Editing a minibinder against SarX

The target is the HTH-type transcriptional regulator SarX from Staphylococcus aureus.

Target sequence: MNTEKLETLLGFYKQYKALSEYIDKKYKLSLNDLAVLDLTMKHCKDEKVLMQSFLKTAMDELDLSRTKLLVSIRRLIEKERLSKVRSSKDERKIYIYLNNDDISKFNALFEDVEQFLNI

Starting binder: MEEEIEELEDELAEIEEKMKSKPATGRLAVILFVMLKRGVKILRRGEFSPEEFEVLAEFLRKQIRRLRRLIRN

A model of the two together, with the target as the first chain:
Amino acid sequence: MNTEKLETLLGFYKQYKALSEYIDKKYKLSLNDLAVLDLTMKHCKDEKVLMQSFLKTAMDELDLSRTKLLVSIRRLIEKERLSKVRSSKDERKIYIYLNNDDISKFNALFEDVEQFLNI
Amino acid sequence: MEEEIEELEDELAEIEEKMKSKPATGRLAVILFVMLKRGVKILRRGEFSPEEFEVLAEFLRKQIRRLRRLIRN
Repeated sequence: MNTEKLETLLGFYKQYKALSEYIDKKYKLSLNDLAVLDLTMKHCKDEKVLMQSFLKTAMDELDLSRTKLLVSIRRLIEKERLSKVRSSKDERKIYIYLNNDDISKFNALFEDVEQFLNI
Repeated sequence: MEEEIEELEDELAEIEEKMKSKPATGRLAVILFVMLKRGVKILRRGEFSPEEFEVLAEFLRKQIRRLRRLIRN
């Protein structure tokens, strides 16, 4: 592979690397975290969703291990981008959801990413 | 090599139609779609050896599978 062809191939990979570095630097989040967050908007925007139910859906849709998903969910909650609440009837049950502030932060984050990629 | 590029382009066109029919397409899915279109254009314009071509094409196929999962429902 000559240098010119390698640089062309690496140009495509650089988009993914540049995005990953930008998100890490600015938000302290990974691309996996963004995938999980995007999925919460799809499933948790309008109602509280049982954590275990979301995990089953996310494992299937994102092809990520349960451990990686739990790390991402925990990080998103710690950074106040996703909300949780325990069931008053059964404290073993944890629900996740998006409040209005979470939704606002979601929109701002993805708008910034879209601008970064010139989309 | 031409057949594989056409297959990738056909897959992206199908994905685009599915995204148009889904009012709540996720934002990451749109981002991935745009990046994949750019990647296929690079593959079509580039003069790659068979080995270079297969590396990039395989990467694109993997990302297409990821995108299909994101828009499945």

Every structure and every change in binding described here comes from computation, not measurement.

Q: How would Gly26→His + Met35→Val change the binder's engagement with the target?

A: It weakens predicted engagement. In the starting binder, Met35 rests against target Gln15 and Tyr16, and the loop residue Gly26 grazes target Asp38. Valine may be too short or histidine too bulky, but the mutant cannot be placed reliably enough to tell. The starting design remains the baseline, the best so far.

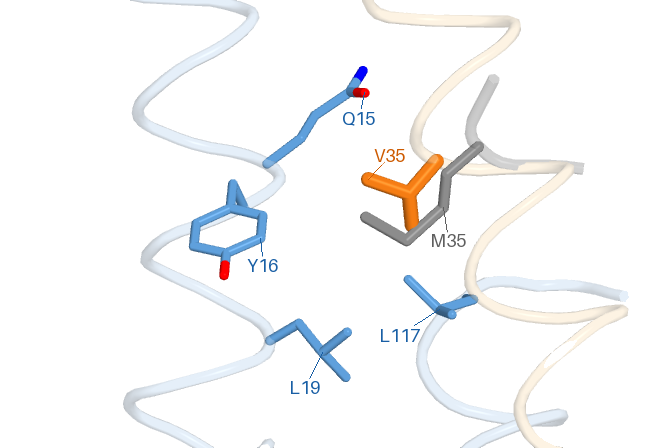
Met35→Val near target Gln15, Tyr16, Leu19 and Leu117, with the old side chain gray, the new one orange and target residues blue. Only one of the repeated predictions is pictured each time, with dashes for its possible hydrogen bonds; the text counts only contacts that most of the models share.

Q: If we make Leu28→Phe + Gln63→His + Leu70→Met, do we lose affinity?

A: No, predicted affinity rises greatly. On binder helix 2, Phe28 keeps leucine's contacts with target Ala35 and Asp38 and adds Leu34 and Phe110, suggesting that the ring fills a nonpolar hollow. On helix 3, His63 packs against target Phe12 and Tyr16, where glutamine only brushed Tyr16, and Met70 gains a backbone hydrogen bond to target Glu61. Credit cannot be divided, and all three edits enter the baseline.

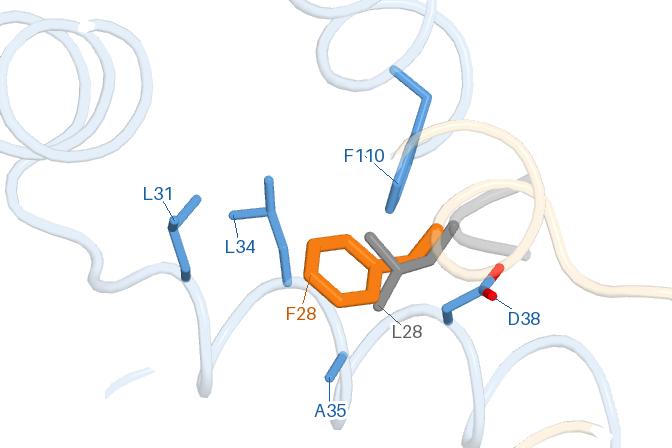
Leu28→Phe among target Leu31, Leu34, Ala35, Asp38 and Phe110.

Q: Compared with the baseline, does the Leu32→Trp + Phe59→Leu mutant have improved binding?

A: No, predicted binding is on a par. Binder Trp32 keeps target Phe12 and adds Tyr16, while Leu59 gives up the old ring's packing against target Phe12, Tyr13 and Tyr16. The aromatic gain and loss may cancel. Neither edit is kept.

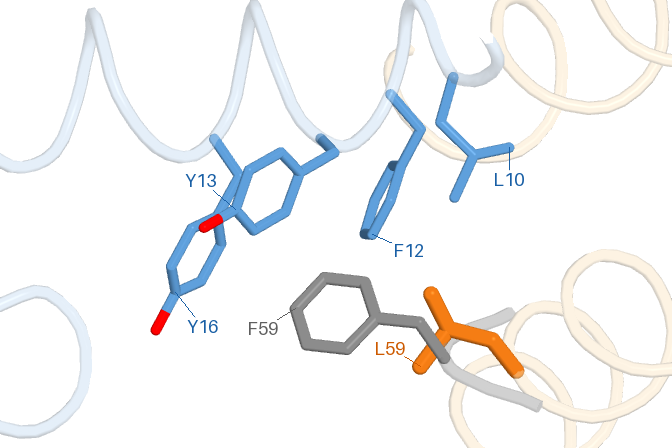
Phe59→Leu beside target Leu10, Phe12, Tyr13 and Tyr16.

Q: How does Gly26→Phe + Leu60→Tyr alter the interaction between binder and target?

A: The predicted interaction is greatly diminished, so the baseline stands. Binder Leu60 lay against target Phe12, but the mutant has no trustworthy pose to compare. Both replacements of binder Gly26 accompany a decline, hinting that the loop needs glycine's small size or flexibility, though neither is tested alone.

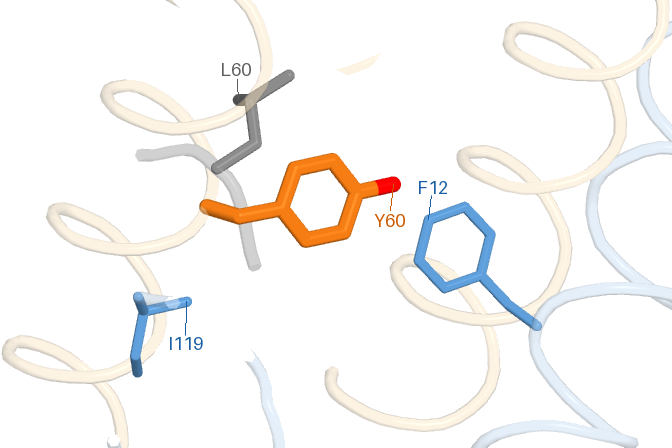
Leu60→Tyr near target Phe12 and Ile119, with the old binder overlaid on the new pose.

Q: Would you expect Ile31→Met + Ile42→Gly to destabilise the complex?

A: No, the complex is predicted to be stabilised. On binder helix 2, Ile31 touched target Phe110, Val113 and Glu114; Met31 keeps Val113 and reaches Leu19, Leu117 and Ile119 instead. Its longer, flexible chain may suit this hydrophobic patch. Binder Gly42 gives up packing against target Leu10 and Gly11. Both edits join the baseline, their separate effects unknown.

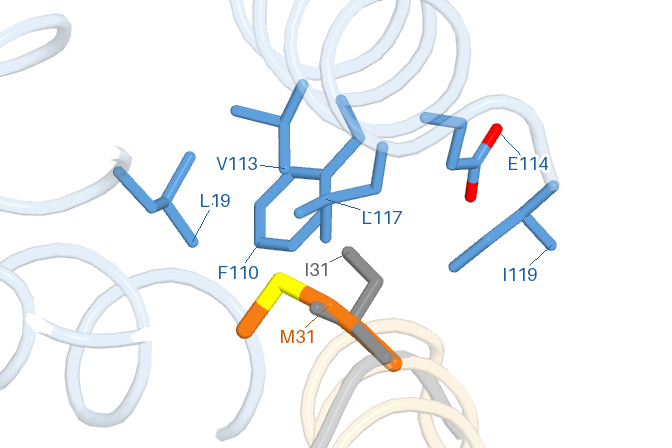
Ile31→Met among target Leu19, Phe110, Val113, Glu114, Leu117 and Ile119.

Q: Does Leu36→Val + Arg66→Ser + Asn73→Gln disrupt association with the target?

A: No, modelled association is about the same. Binder Val36 still meets target Phe12, and the terminal Asn73 had little contact to lose. Ser66 drops arginine's hydrogen bonds to target Tyr16 and Asn32, so these may be dispensable or offset by new packing elsewhere. The baseline is unchanged.

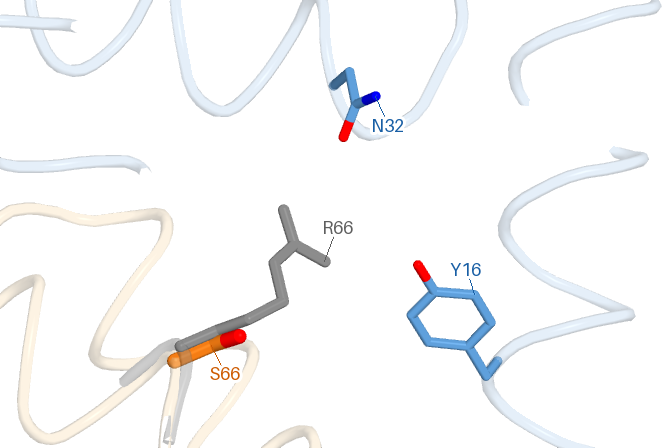
Arg66→Ser beside target Tyr16 and Asn32.

Q: How would Gly39→Lys + Met70→Ile change engagement?

A: It weakens predicted engagement sharply. Binder Lys39 packs against target Phe12 and hydrogen-bonds to its backbone, where glycine hardly touched, but binder Leu32, Met35 and Leu36 all lose that ring. Lysine may displace better packing. Ile70 keeps target Leu62 but loses the backbone bond to Glu61, another possible cost. Both edits are dropped.

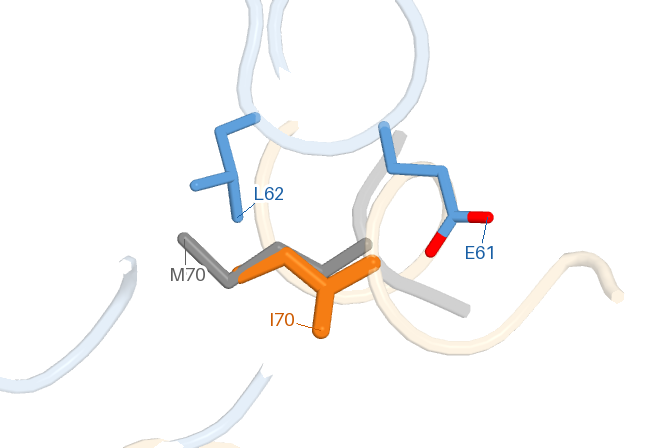
Met70→Ile beside target Glu61 and Leu62.

Q: If we make Glu17→Arg + Leu60→Ile, do we lose affinity?

A: No, predicted affinity is roughly kept. Position 17, on binder helix 1, has no lasting target contact with either charge, and Ile60 meets target Phe12 as leucine did. Some helix 2 packing is lost, perhaps balanced by new contacts with target Lys5. The baseline stays.

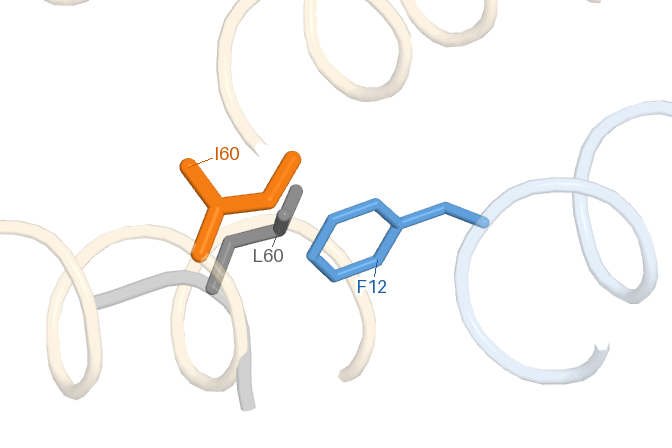
Leu60→Ile beside target Phe12.

Q: Does the Phe28→Trp + Asn73→Gly mutant improve on the baseline's binding?

A: No, predicted binding declines. Binder Trp28 loses target Phe110 and spreads to Tyr16, Leu19 and Leu31. Meanwhile binder Met31 loses target Leu19, and binder Arg66 its hydrogen bonds. Position 73 remains marginal, so crowding by the larger ring is a plausible cause. Neither edit is retained.

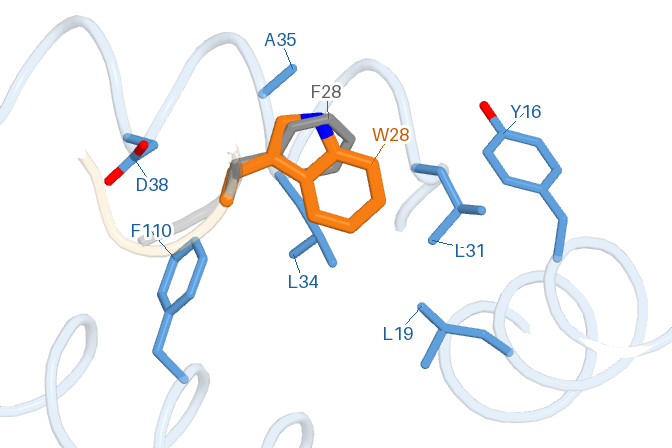
Phe28→Trp among target Tyr16, Leu19, Leu31, Leu34, Ala35, Asp38 and Phe110.

Q: How does Phe28→Leu + His63→Gln + Ile71→Val alter the interaction?

A: The computed interaction is greatly diminished, and no dependable pose emerges. The binder loses the rings that met target Leu34 and Phe110 at one site and Phe12 and Tyr16 at another. Since binder Ile71 had no steady contact, these reversions are the likelier cause. The baseline holds.

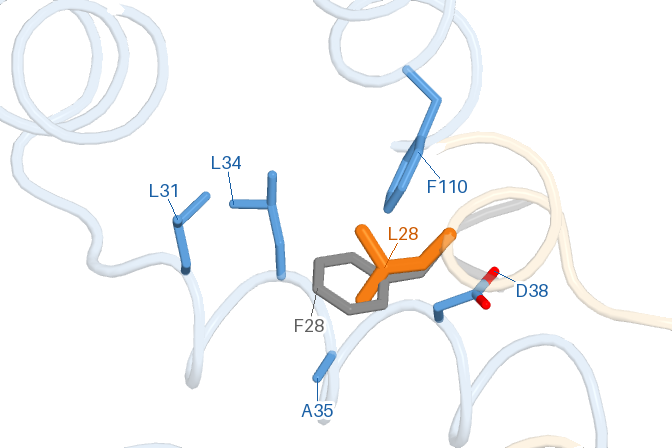
Phe28→Leu among target Leu31, Leu34, Ala35, Asp38 and Phe110.

Q: Would you expect Ala24→Ser + Val30→Lys to destabilise the complex?

A: No, it is predicted to be slightly stabilised. Neither old residue had a steady target contact. Ser24, in the binder's loop, now just brushes target Lys42, and Lys30 on helix 2 finds no partner, so contacts do not explain the gain. Both edits enter the baseline.

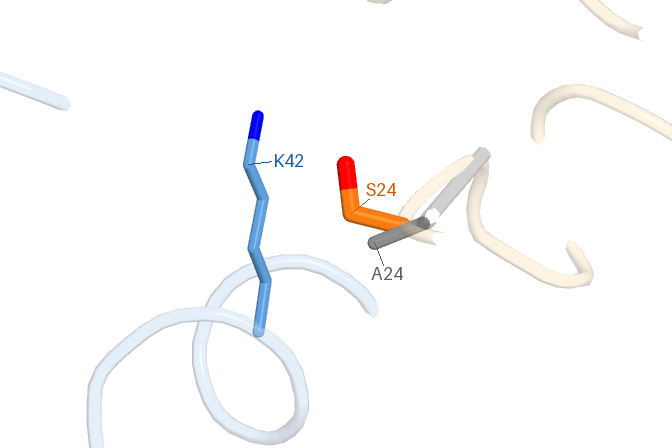
Ala24→Ser near target Lys42.

Q: Does Lys22→Asp + Lys37→Gln disrupt association?

A: No, predicted association is essentially unaffected. Neither binder position, in the loop or on helix 2, engages the target before or after, which may be why the charge changes are tolerated. They are not carried forward.

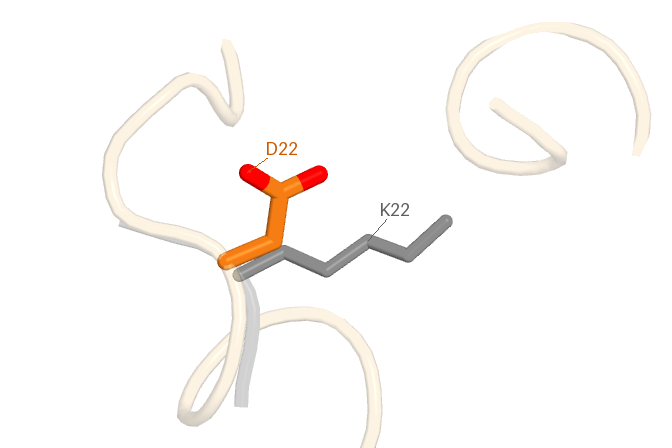
Lys22→Asp, with no target residue close enough to draw.

Q: How would Met31→Ile + Met35→Leu + His63→Gln change engagement?

A: It weakens modelled engagement. Binder Ile31 trades target Leu19 and Leu117 for Phe110 and Glu114. Binder Leu35 loses target Tyr16 and Leu117, and Gln63 also lets go of Tyr16. The branched chains may lack methionine's reach, though no edit can be blamed alone. The baseline is retained.

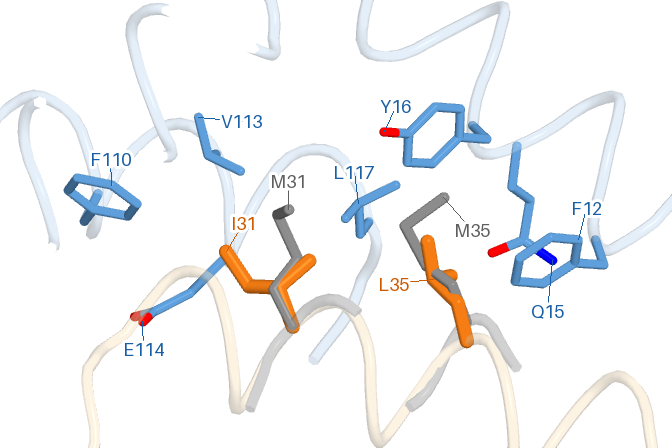
Met31→Ile + Met35→Leu among target Phe12, Gln15, Tyr16, Phe110, Val113, Glu114 and Leu117.

Q: If we make Ala29→Pro + Pro50→Glu + Glu52→Ala, do we lose affinity?

A: No, we gain slightly in predicted affinity. Binder Pro29 skims target Asp38 as alanine did, and positions 50 and 52 on helix 3 have no steady contact either way. Binder Phe28 even loses target Phe110, and Met31 loses target Ile119, leaving the gain unexplained. All three edits are kept.

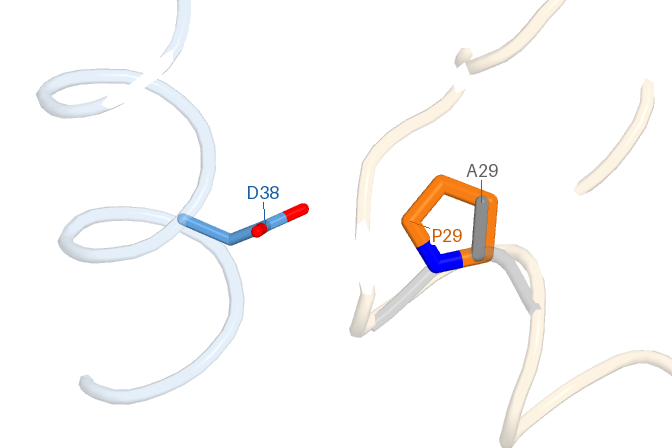
Ala29→Pro near target Asp38.

This last mutant is the best overall, with a confidently modelled interface and far better predicted binding than the start.

Final binder: MEEEIEELEDELAEIEEKMKSKPSTGRFPKMLFVMLKRGVKGLRRGEFSEEAFEVLAEFLRKHIRRLRRMIRN

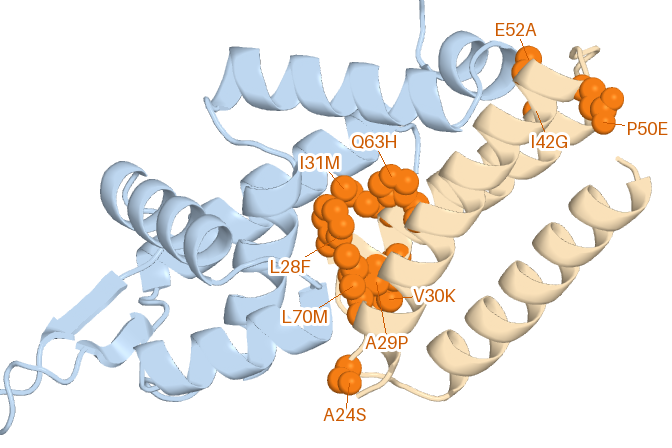
The final complex, with the target pale blue, the binder pale orange and side chains that differ from the start as orange spheres.

The predictions favor a hydrophobic face on binder helix 2: phenylalanine at 28 against target Leu34 and Ala35, and flexible methionines at 31, for target Leu19, Val113 and Leu117, and at 35, for target Tyr16 and Leu117. Target Phe12 is surrounded by binder Leu32, Met35 and Leu36, joined from helix 3 by Leu60 and the rings of Phe59 and His63. Binder arginines supply charge pairs, all untested by edits: Arg27 with target Glu114, Arg38 with target Glu7, and Arg69 and Arg72 with target Asp60.

Because edits came in groups, the cautions are inferences. In the binder, the predictions disfavor bulky replacements for Gly26 or Gly39, leucine or tryptophan at 28, branched side chains at 31, 35 or 70, and glutamine at 63.